The target is the SRCR domain of human neurotrypsin: IRLAGGSSVHEGRVELYHAGQWGTVCDDQWDDADAEVICRQLGLSGIAKAWHQAYFGEGSGPVMLDEVRCTGNELSIEQCPKSSWGEHNCGHKEDAGVSCTP

The starting antibody Fv, numbered sequentially along each chain: VH: EVQLVESGGGLVQPGGSLRLSCAASGFTIKYEWMNWVRQAPGKGLEWVGEIRPTPGGDTTHYAESVKGRFTISRDDSKNSLYLQMNSLKTEDTAVYYCARLYVRRIRGNDDLYYKAPWGQGTTVTVSS VL: DIVMTQTPLSLSVTPGQPASISCKSSQSLLENDVYNYLNWVLQKPGQSPQRLIYEGSKRASGVPDRFSGSGSGTDFTLKISRVEAEDVGVYYCMQDKEDITFGQGTKLEIK

Co-folded model of the target and the binder:
Amino acid sequence: IRLAGGSSVHEGRVELYHAGQWGTVCDDQWDDADAEVICRQLGLSGIAKAWHQAYFGEGSGPVMLDEVRCTGNELSIEQCPKSSWGEHNCGHKEDAGVSCTP
Amino acid sequence: EVQLVESGGGLVQPGGSLRLSCAASGFTIKYEWMNWVRQAPGKGLEWVGEIRPTPGGDTTHYAESVKGRFTISRDDSKNSLYLQMNSLKTEDTAVYYCARLYVRRIRGNDDLYYKAPWGQGTTVTVSS
Amino acid sequence: DIVMTQTPLSLSVTPGQPASISCKSSQSLLENDVYNYLNWVLQKPGQSPQRLIYEGSKRASGVPDRFSGSGSGTDFTLKISRVEAEDVGVYYCMQDKEDITFGQGTKLEIK
Repeated sequence: IRLAGGSSVHEGRVELYHAGQWGTVCDDQWDDADAEVICRQLGLSGIAKAWHQAYFGEGSGPVMLDEVRCTGNELSIEQCPKSSWGEHNCGHKEDAGVSCTP
Repeated sequence: EVQLVESGGGLVQPGGSLRLSCAASGFTIKYEWMNWVRQAPGKGLEWVGEIRPTPGGDTTHYAESVKGRFTISRDDSKNSLYLQMNSLKTEDTAVYYCARLYVRRIRGNDDLYYKAPWGQGTTVTVSS
Repeated sequence: DIVMTQTPLSLSVTPGQPASISCKSSQSLLENDVYNYLNWVLQKPGQSPQRLIYEGSKRASGVPDRFSGSGSGTDFTLKISRVEAEDVGVYYCMQDKEDITFGQGTKLEIK
């Protein structure tokens, strides 16, 4: 997991490494609870904000996950309800992002 | 109750200027990809331009027919979008709509939709 | 710019009959083999435009299921299975892959 396209290391487009590739997450149903889990997974704490509509720019490669529905209490995005890997109907204008508090 | 309300239309002579306003309610315009679309009398819809938020500030893009003459901006404190129109031509005569055209599903009891509202429009007439 | 071409430009339909509108784009609207940047918009007489279909085939909230979108890439179709009097207006296809462009519009009238 990494953040790309942000003005600092604590914000950016969410990118996931899976099956030998970096890919993105679709912003459908993406909210602050999902952002909190991403920020926790990166070792960041505090207030987390979800971003939509490729706020941090459009990524490349595959869209890896869609319909991520974390409760906010999970340790990693893998524990959240979500689509199967690679199952989506999204383009990169829908790439999800986060802002974490350092 | 997401709404957009345009204002500022009127009659203006060729070469003149006019500023349209679009007041948003039910959502915060600061973080939104917003558009202006126009419709000349008896004609189809024509995209005028967009404003998108980025981490470094807003970016704008314009249709070729208005580039260099029109400027889109917003005022976050008034939750409002603006279209500054300079060097107006008779072919700029139209009803002007502001719109949030991006659509996504949002989390909820059912599949809730991020609404993509259009305003009611404001009429600009450019004639001698 | 991506050019959007609609056919027909007008339809006159008896209530209860089906209607079909074609939209062709000058460039593919498909991304990632699954996502089409194609929307259908209806403008009823005297009203602002409203979205009917997004992503090529998904109905917007509140749109009756008699409306369906199909197609991919460069060729798209809007179908109304049974036209009703309230369906009168001008239908536009719209792409949002690049700077937005609209088709010429198709005027639907009740016979």

All structures and binding effects described here are computed, not measured.

What happens with lysine in place of heavy-chain Arg104 and tyrosine in place of heavy-chain Arg105?

The prediction is essentially unchanged, so the starting design remains the baseline. Position 104 still rests against target His52. Tyrosine gives up salt bridges to target Asp28 and Glu67 but keeps the backbone hydrogen bond to target Gln29, suggesting that those bridges are dispensable here.

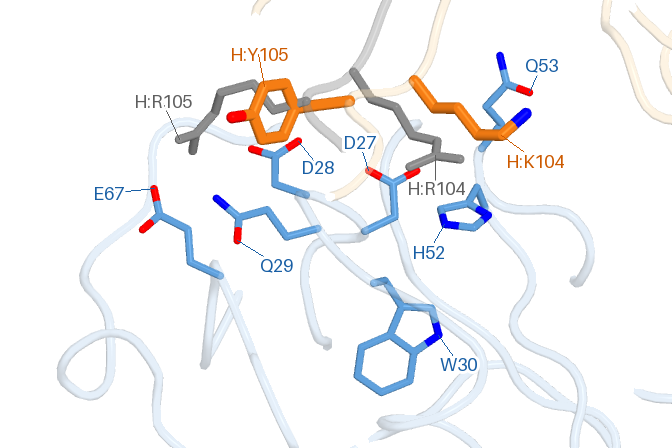
Heavy-chain Lys104 and Tyr105 near target Asp28, Gln29 and His52, with old side chains gray, new ones orange and target residues blue. Throughout, dashed lines are the polar contacts of just the one model drawn; a bond that most other predictions lack is treated as absent in the text.

What about heavy-chain valine in place of Pro53, asparagine in place of Arg104 and phenylalanine in place of Arg107, with light-chain glutamine in place of Asn32?

This step comes out about level and is not kept. Phenylalanine loses all of arginine's contacts, including salt bridges to target Asp31 and Asp34. New hydrogen bonds may compensate: asparagine reaches target Asp27, and glutamine reaches target Gly61, Val63 and His92.

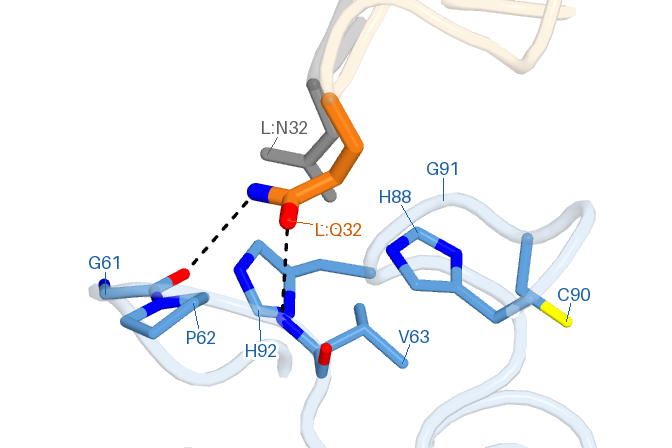
Light-chain Gln32 with target Gly61, Val63 and His92.

How does the light chain take leucine in place of Glu31, serine in place of Val34 and glutamate in place of Tyr37?

The design probably comes out behind in the prediction. Serine gains a hydrogen bond to the target's His88 backbone, but leucine cannot keep the one to target His92, and the tyrosine packing against target Lys93 disappears.

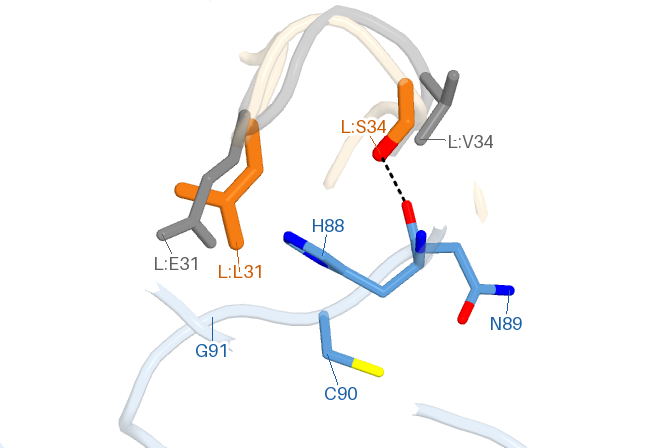
Light-chain Leu31 and Ser34 near target His88 and Gly91, with the old binder overlaid on the new pose.

And glycine in place of heavy-chain Tyr102, with threonine in place of light-chain Val34?

The pair is computed to be unfavorable. Glycine removes a ring lying against target Gln53 and Glu94, while position 34 stays peripheral. The lost packing may matter in this setting, though neither mutation is tested alone.

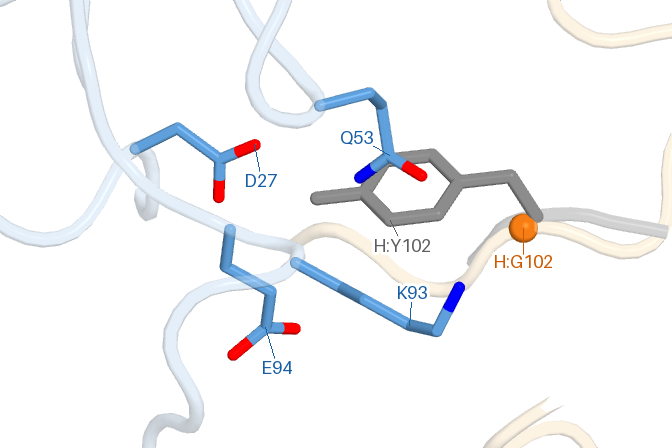
Heavy-chain Gly102 with target Gln53 and Glu94.

What follows from heavy-chain phenylalanine in place of Pro55, with light-chain histidine in place of Glu31, isoleucine in place of Asn32 and methionine in place of Tyr35?

This design falls far behind in the prediction. The original residues meet target Tyr55, Phe56 and the loop from His88 to Glu94. The variant cannot be placed reliably, so its contacts offer no explanation.

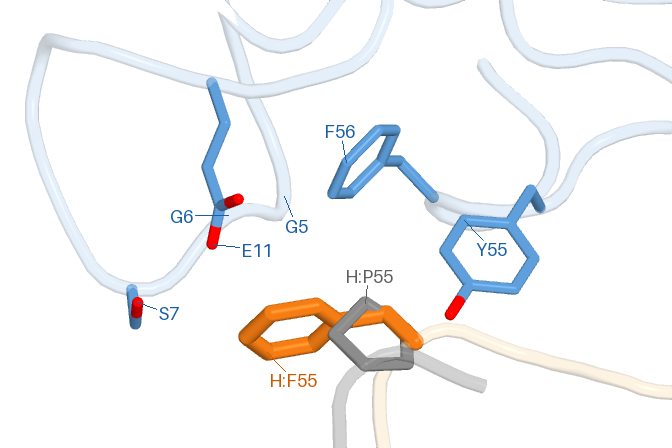
Heavy-chain Phe55 with target Tyr55 and Phe56.

What does methionine do in place of both heavy-chain Arg105 and Arg107?

The change is computed to be unfavorable. The methionines still touch target Asp28 and Gln29, but being uncharged they forfeit the salt bridges to this acidic patch, apparently without enough in return.

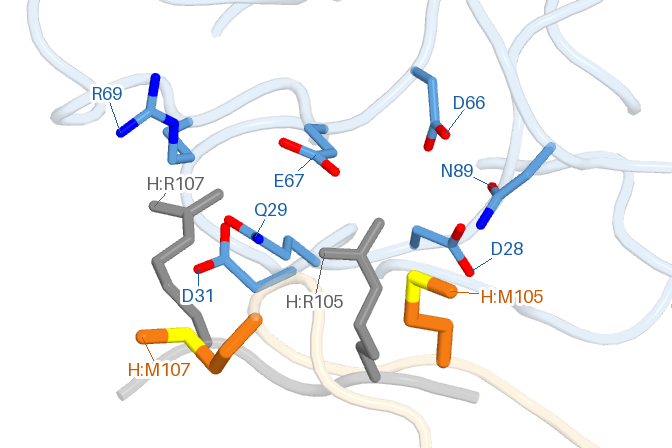
Heavy-chain Met105 and Met107 with target Asp28, Gln29 and Asp31.

How does the heavy chain fare with alanine in place of Tyr31, serine in place of Tyr102, tyrosine in place of Arg104 and glutamine in place of Arg107?

It comes out behind in the prediction. The smaller residues still touch target Trp51 and Gln53, and the new tyrosine adds packing. Glutamine, however, loses the salt bridges to target Asp31 and Asp34, a plausible cost.

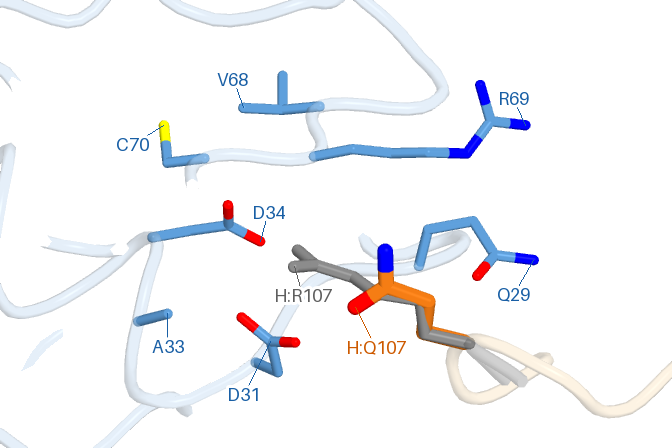
Heavy-chain Gln107 with target Gln29, Asp31 and Asp34.

What about lysine in place of both heavy-chain Arg105 and light-chain Tyr35?

This step comes out ahead in the prediction and becomes the baseline. Heavy-chain Lys105 retains the backbone bond to target Gln29 and the salt bridge to target Glu67. Light-chain Lys35 forms a salt bridge with target Glu94, which tyrosine only leaned against. That added charge pairing may explain the gain.

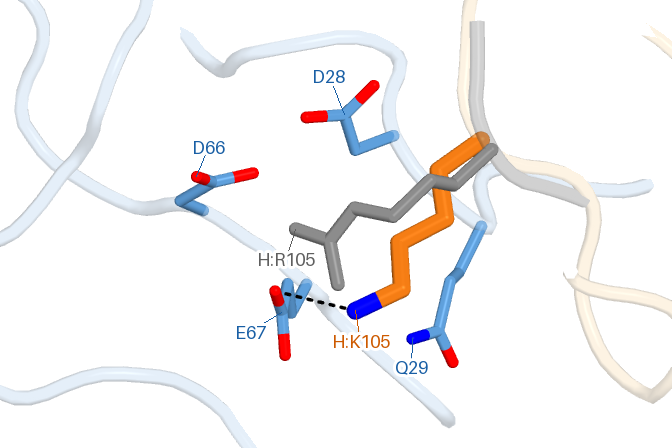
Heavy-chain Lys105 with target Asp28, Gln29 and Glu67.

What comes of heavy-chain isoleucine in place of Val103 and lysine in place of both Arg104 and Arg107?

The set is computed to be slightly unfavorable. Isoleucine finds no lasting contact, and position 104 shifts its hydrogen bond from target His52 to Gln53. Lysine at 107, with fewer hydrogen-bond donors than arginine, holds target Asp31 but loses Asp34 and some backbone bonds.

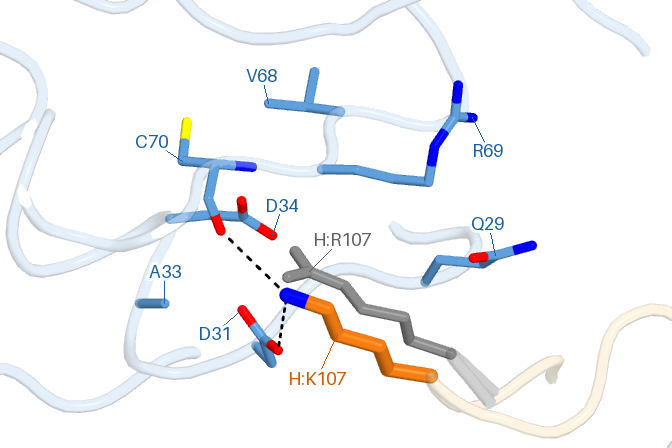
Heavy-chain Lys107 with target Asp31, Asp34 and Cys70.

And heavy-chain glycine in place of Tyr102, isoleucine in place of Val103, lysine in place of Arg104 and aspartate in place of Leu112?

These mutations edge ahead in the prediction, and all are carried forward. The tyrosine packing goes, but isoleucine's backbone now bonds to target Gln53, and lysine lies against target His52 and Gln53. Aspartate has no stable contact. Glycine, earlier part of an unfavorable pair, may let the loop resettle with these new neighbors.

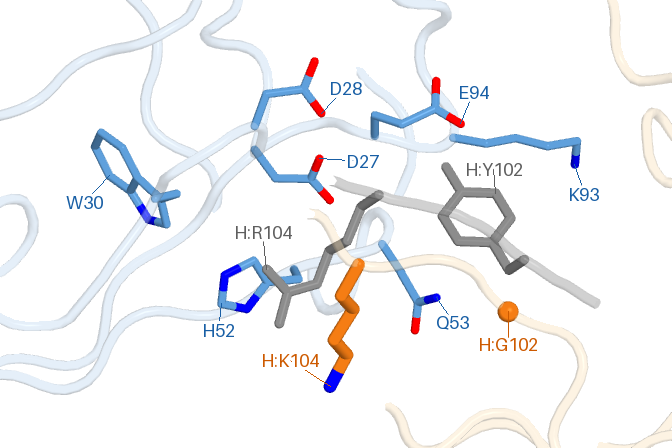
Heavy-chain Gly102 and Lys104 with target His52, Gln53 and Glu94.

What happens with heavy-chain arginine in place of Lys105, plus light-chain valine in place of Leu29 and tyrosine in place of Lys35?

The prediction puts this behind the baseline. Valine makes no lasting contact. Tyrosine trades the light chain's salt bridge to target Glu94 for packing, while arginine picks up that same glutamate, suggesting that Glu94 is better paired from light-chain position 35.

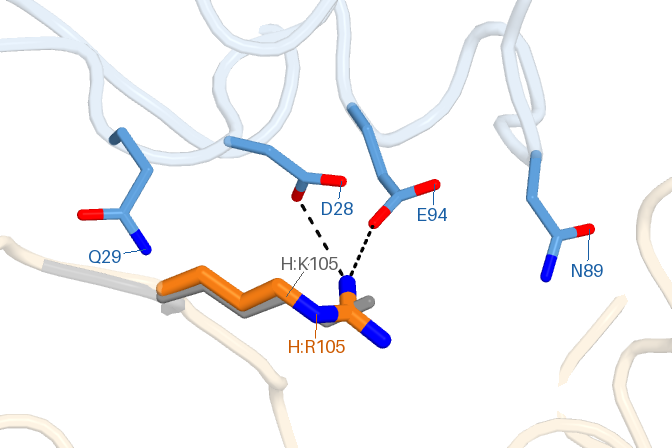
Heavy-chain Arg105 with target Asp28, Gln29 and Glu94.

How about heavy-chain glutamine in place of Lys30 and arginine in place of both Pro55 and Lys104?

Together they are computed to be unfavorable. Position 30 stays off the target, and arginine at 55 gains a salt bridge to target Glu11. But position 104 shifts from target Gln53 toward Asp27, and heavy-chain Pro53, Ile103 and Lys105 each lose an interaction, perhaps outweighing the additions.

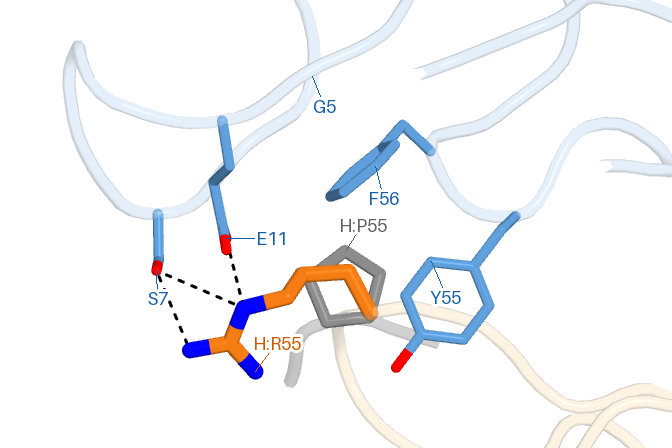
Heavy-chain Arg55 with target Ser7, Glu11 and Tyr55.

What follows from heavy-chain aspartate in place of Glu32 and lysine in place of Arg107, with light-chain valine in place of Leu29?

The design comes out slightly ahead in the prediction and becomes the baseline. Lysine keeps the salt bridge to target Asp31 but not Asp34, aspartate only grazes target Gln53, and valine stays off the interface. These contacts do not explain the gain, though heavy-chain Trp33 now rests on target Gln53 and Lys93.

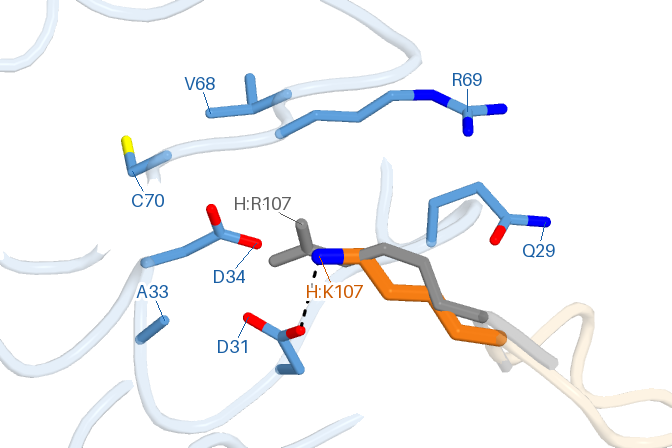
Heavy-chain Lys107 with target Gln29, Asp31 and Asp34.

What about heavy-chain leucine in place of Lys105, with light-chain serine in place of Glu31 and glutamate in place of Val34?

This step is computed to be strongly unfavorable, with no dependable binding geometry. The old residues touch target Asp28, Asn89, Gly91 and His92. Removing a positive charge beside the acidic patch might contribute, although tyrosine was tolerated there earlier.

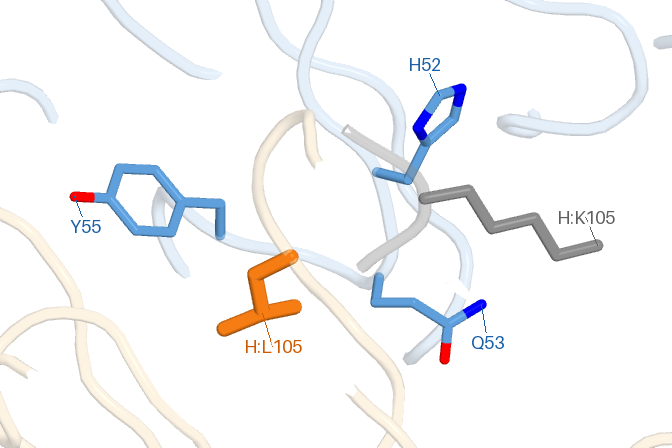
Heavy-chain Leu105 with target His52, Gln53 and Tyr55, the old binder overlaid on the new pose.

And heavy-chain alanine in place of Lys107, with light-chain tyrosine in place of Asn32 and glutamine in place of Val34?

The variant lands far behind in the prediction. Alanine cannot keep the salt bridge to target Asp31, and the replaced light-chain residues had met target His88, Asn89 and Cys90. The new placement is too uncertain to reveal a cause.

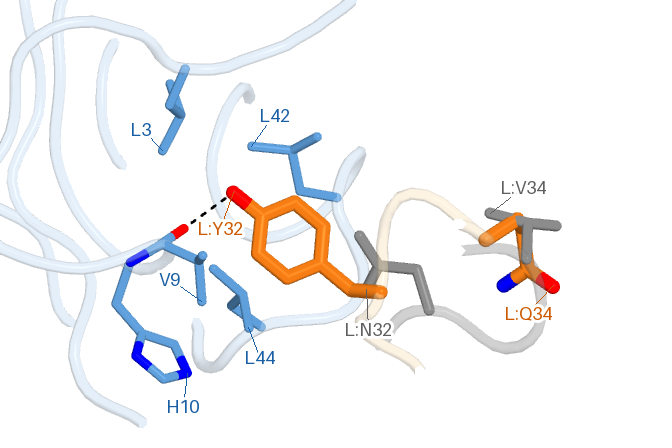
Light-chain Tyr32 and Gln34 with target Val9, His10 and Leu42, the old binder overlaid on the new pose.

What does isoleucine in place of heavy-chain Pro53 do alongside asparagine in place of light-chain Lys35?

The pair is computed to be highly unfavorable. Isoleucine still meets target Tyr55, while asparagine reduces the salt bridge with target Glu94 to a hydrogen bond. This again suggests that charge matters at light-chain position 35, although heavy-chain contacts also shift.

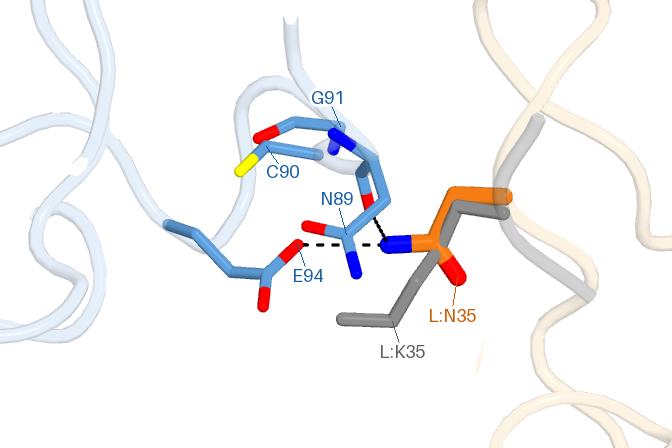
Light-chain Asn35 with target Asn89, Cys90 and Glu94.

The best design combines the eighth, tenth and thirteenth steps and comes out far ahead of the start in the prediction, with moderate confidence in its modelled interface: VH: EVQLVESGGGLVQPGGSLRLSCAASGFTIKYDWMNWVRQAPGKGLEWVGEIRPTPGGDTTHYAESVKGRFTISRDDSKNSLYLQMNSLKTEDTAVYYCARLGIKKIKGNDDDYYKAPWGQGTTVTVSS VL: DIVMTQTPLSLSVTPGQPASISCKSSQSVLENDVKNYLNWVLQKPGQSPQRLIYEGSKRASGVPDRFSGSGSGTDFTLKISRVEAEDVGVYYCMQDKEDITFGQGTKLEIK

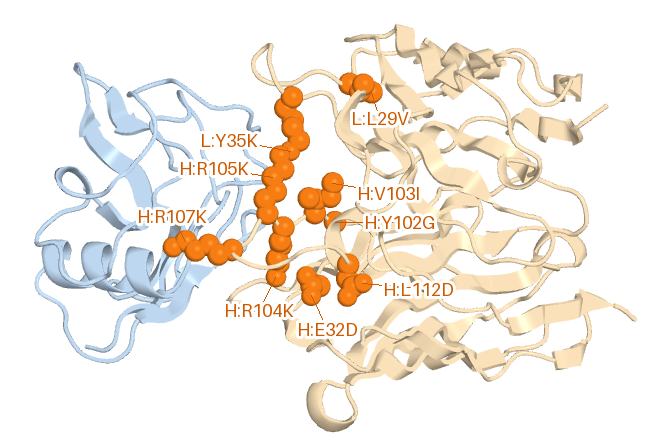
The final complex, with the target pale blue, the binder pale orange and side chains that differ from the start as orange spheres.

What does this target want from a binder?

The predictions favor positive side chains facing its acidic loops, though no mutation is tested alone. The best-supported choice is lysine at light-chain 35, paired with target Glu94. Lysines also suit heavy-chain 105 and 107, beside target Asp28 and Asp31, with their backbones bonding to target Gln29.

Packing carries much of the rest. Heavy-chain Tyr31 and Trp33 lay aromatic rings against target Trp51, Gln53 and Lys93, heavy-chain Pro53 and Pro55 cover target Tyr55 and Phe56, and heavy-chain Lys104 meets target His52 and Gln53. Light-chain Glu31, Asn32, Val34 and Tyr37 fit the target's His88 to Glu94 loop through hydrogen bonds and close contact.

The predictions discourage neutralizing light-chain 35, removing both charges at heavy-chain 105 and 107, or replacing several of those light-chain loop contacts at once.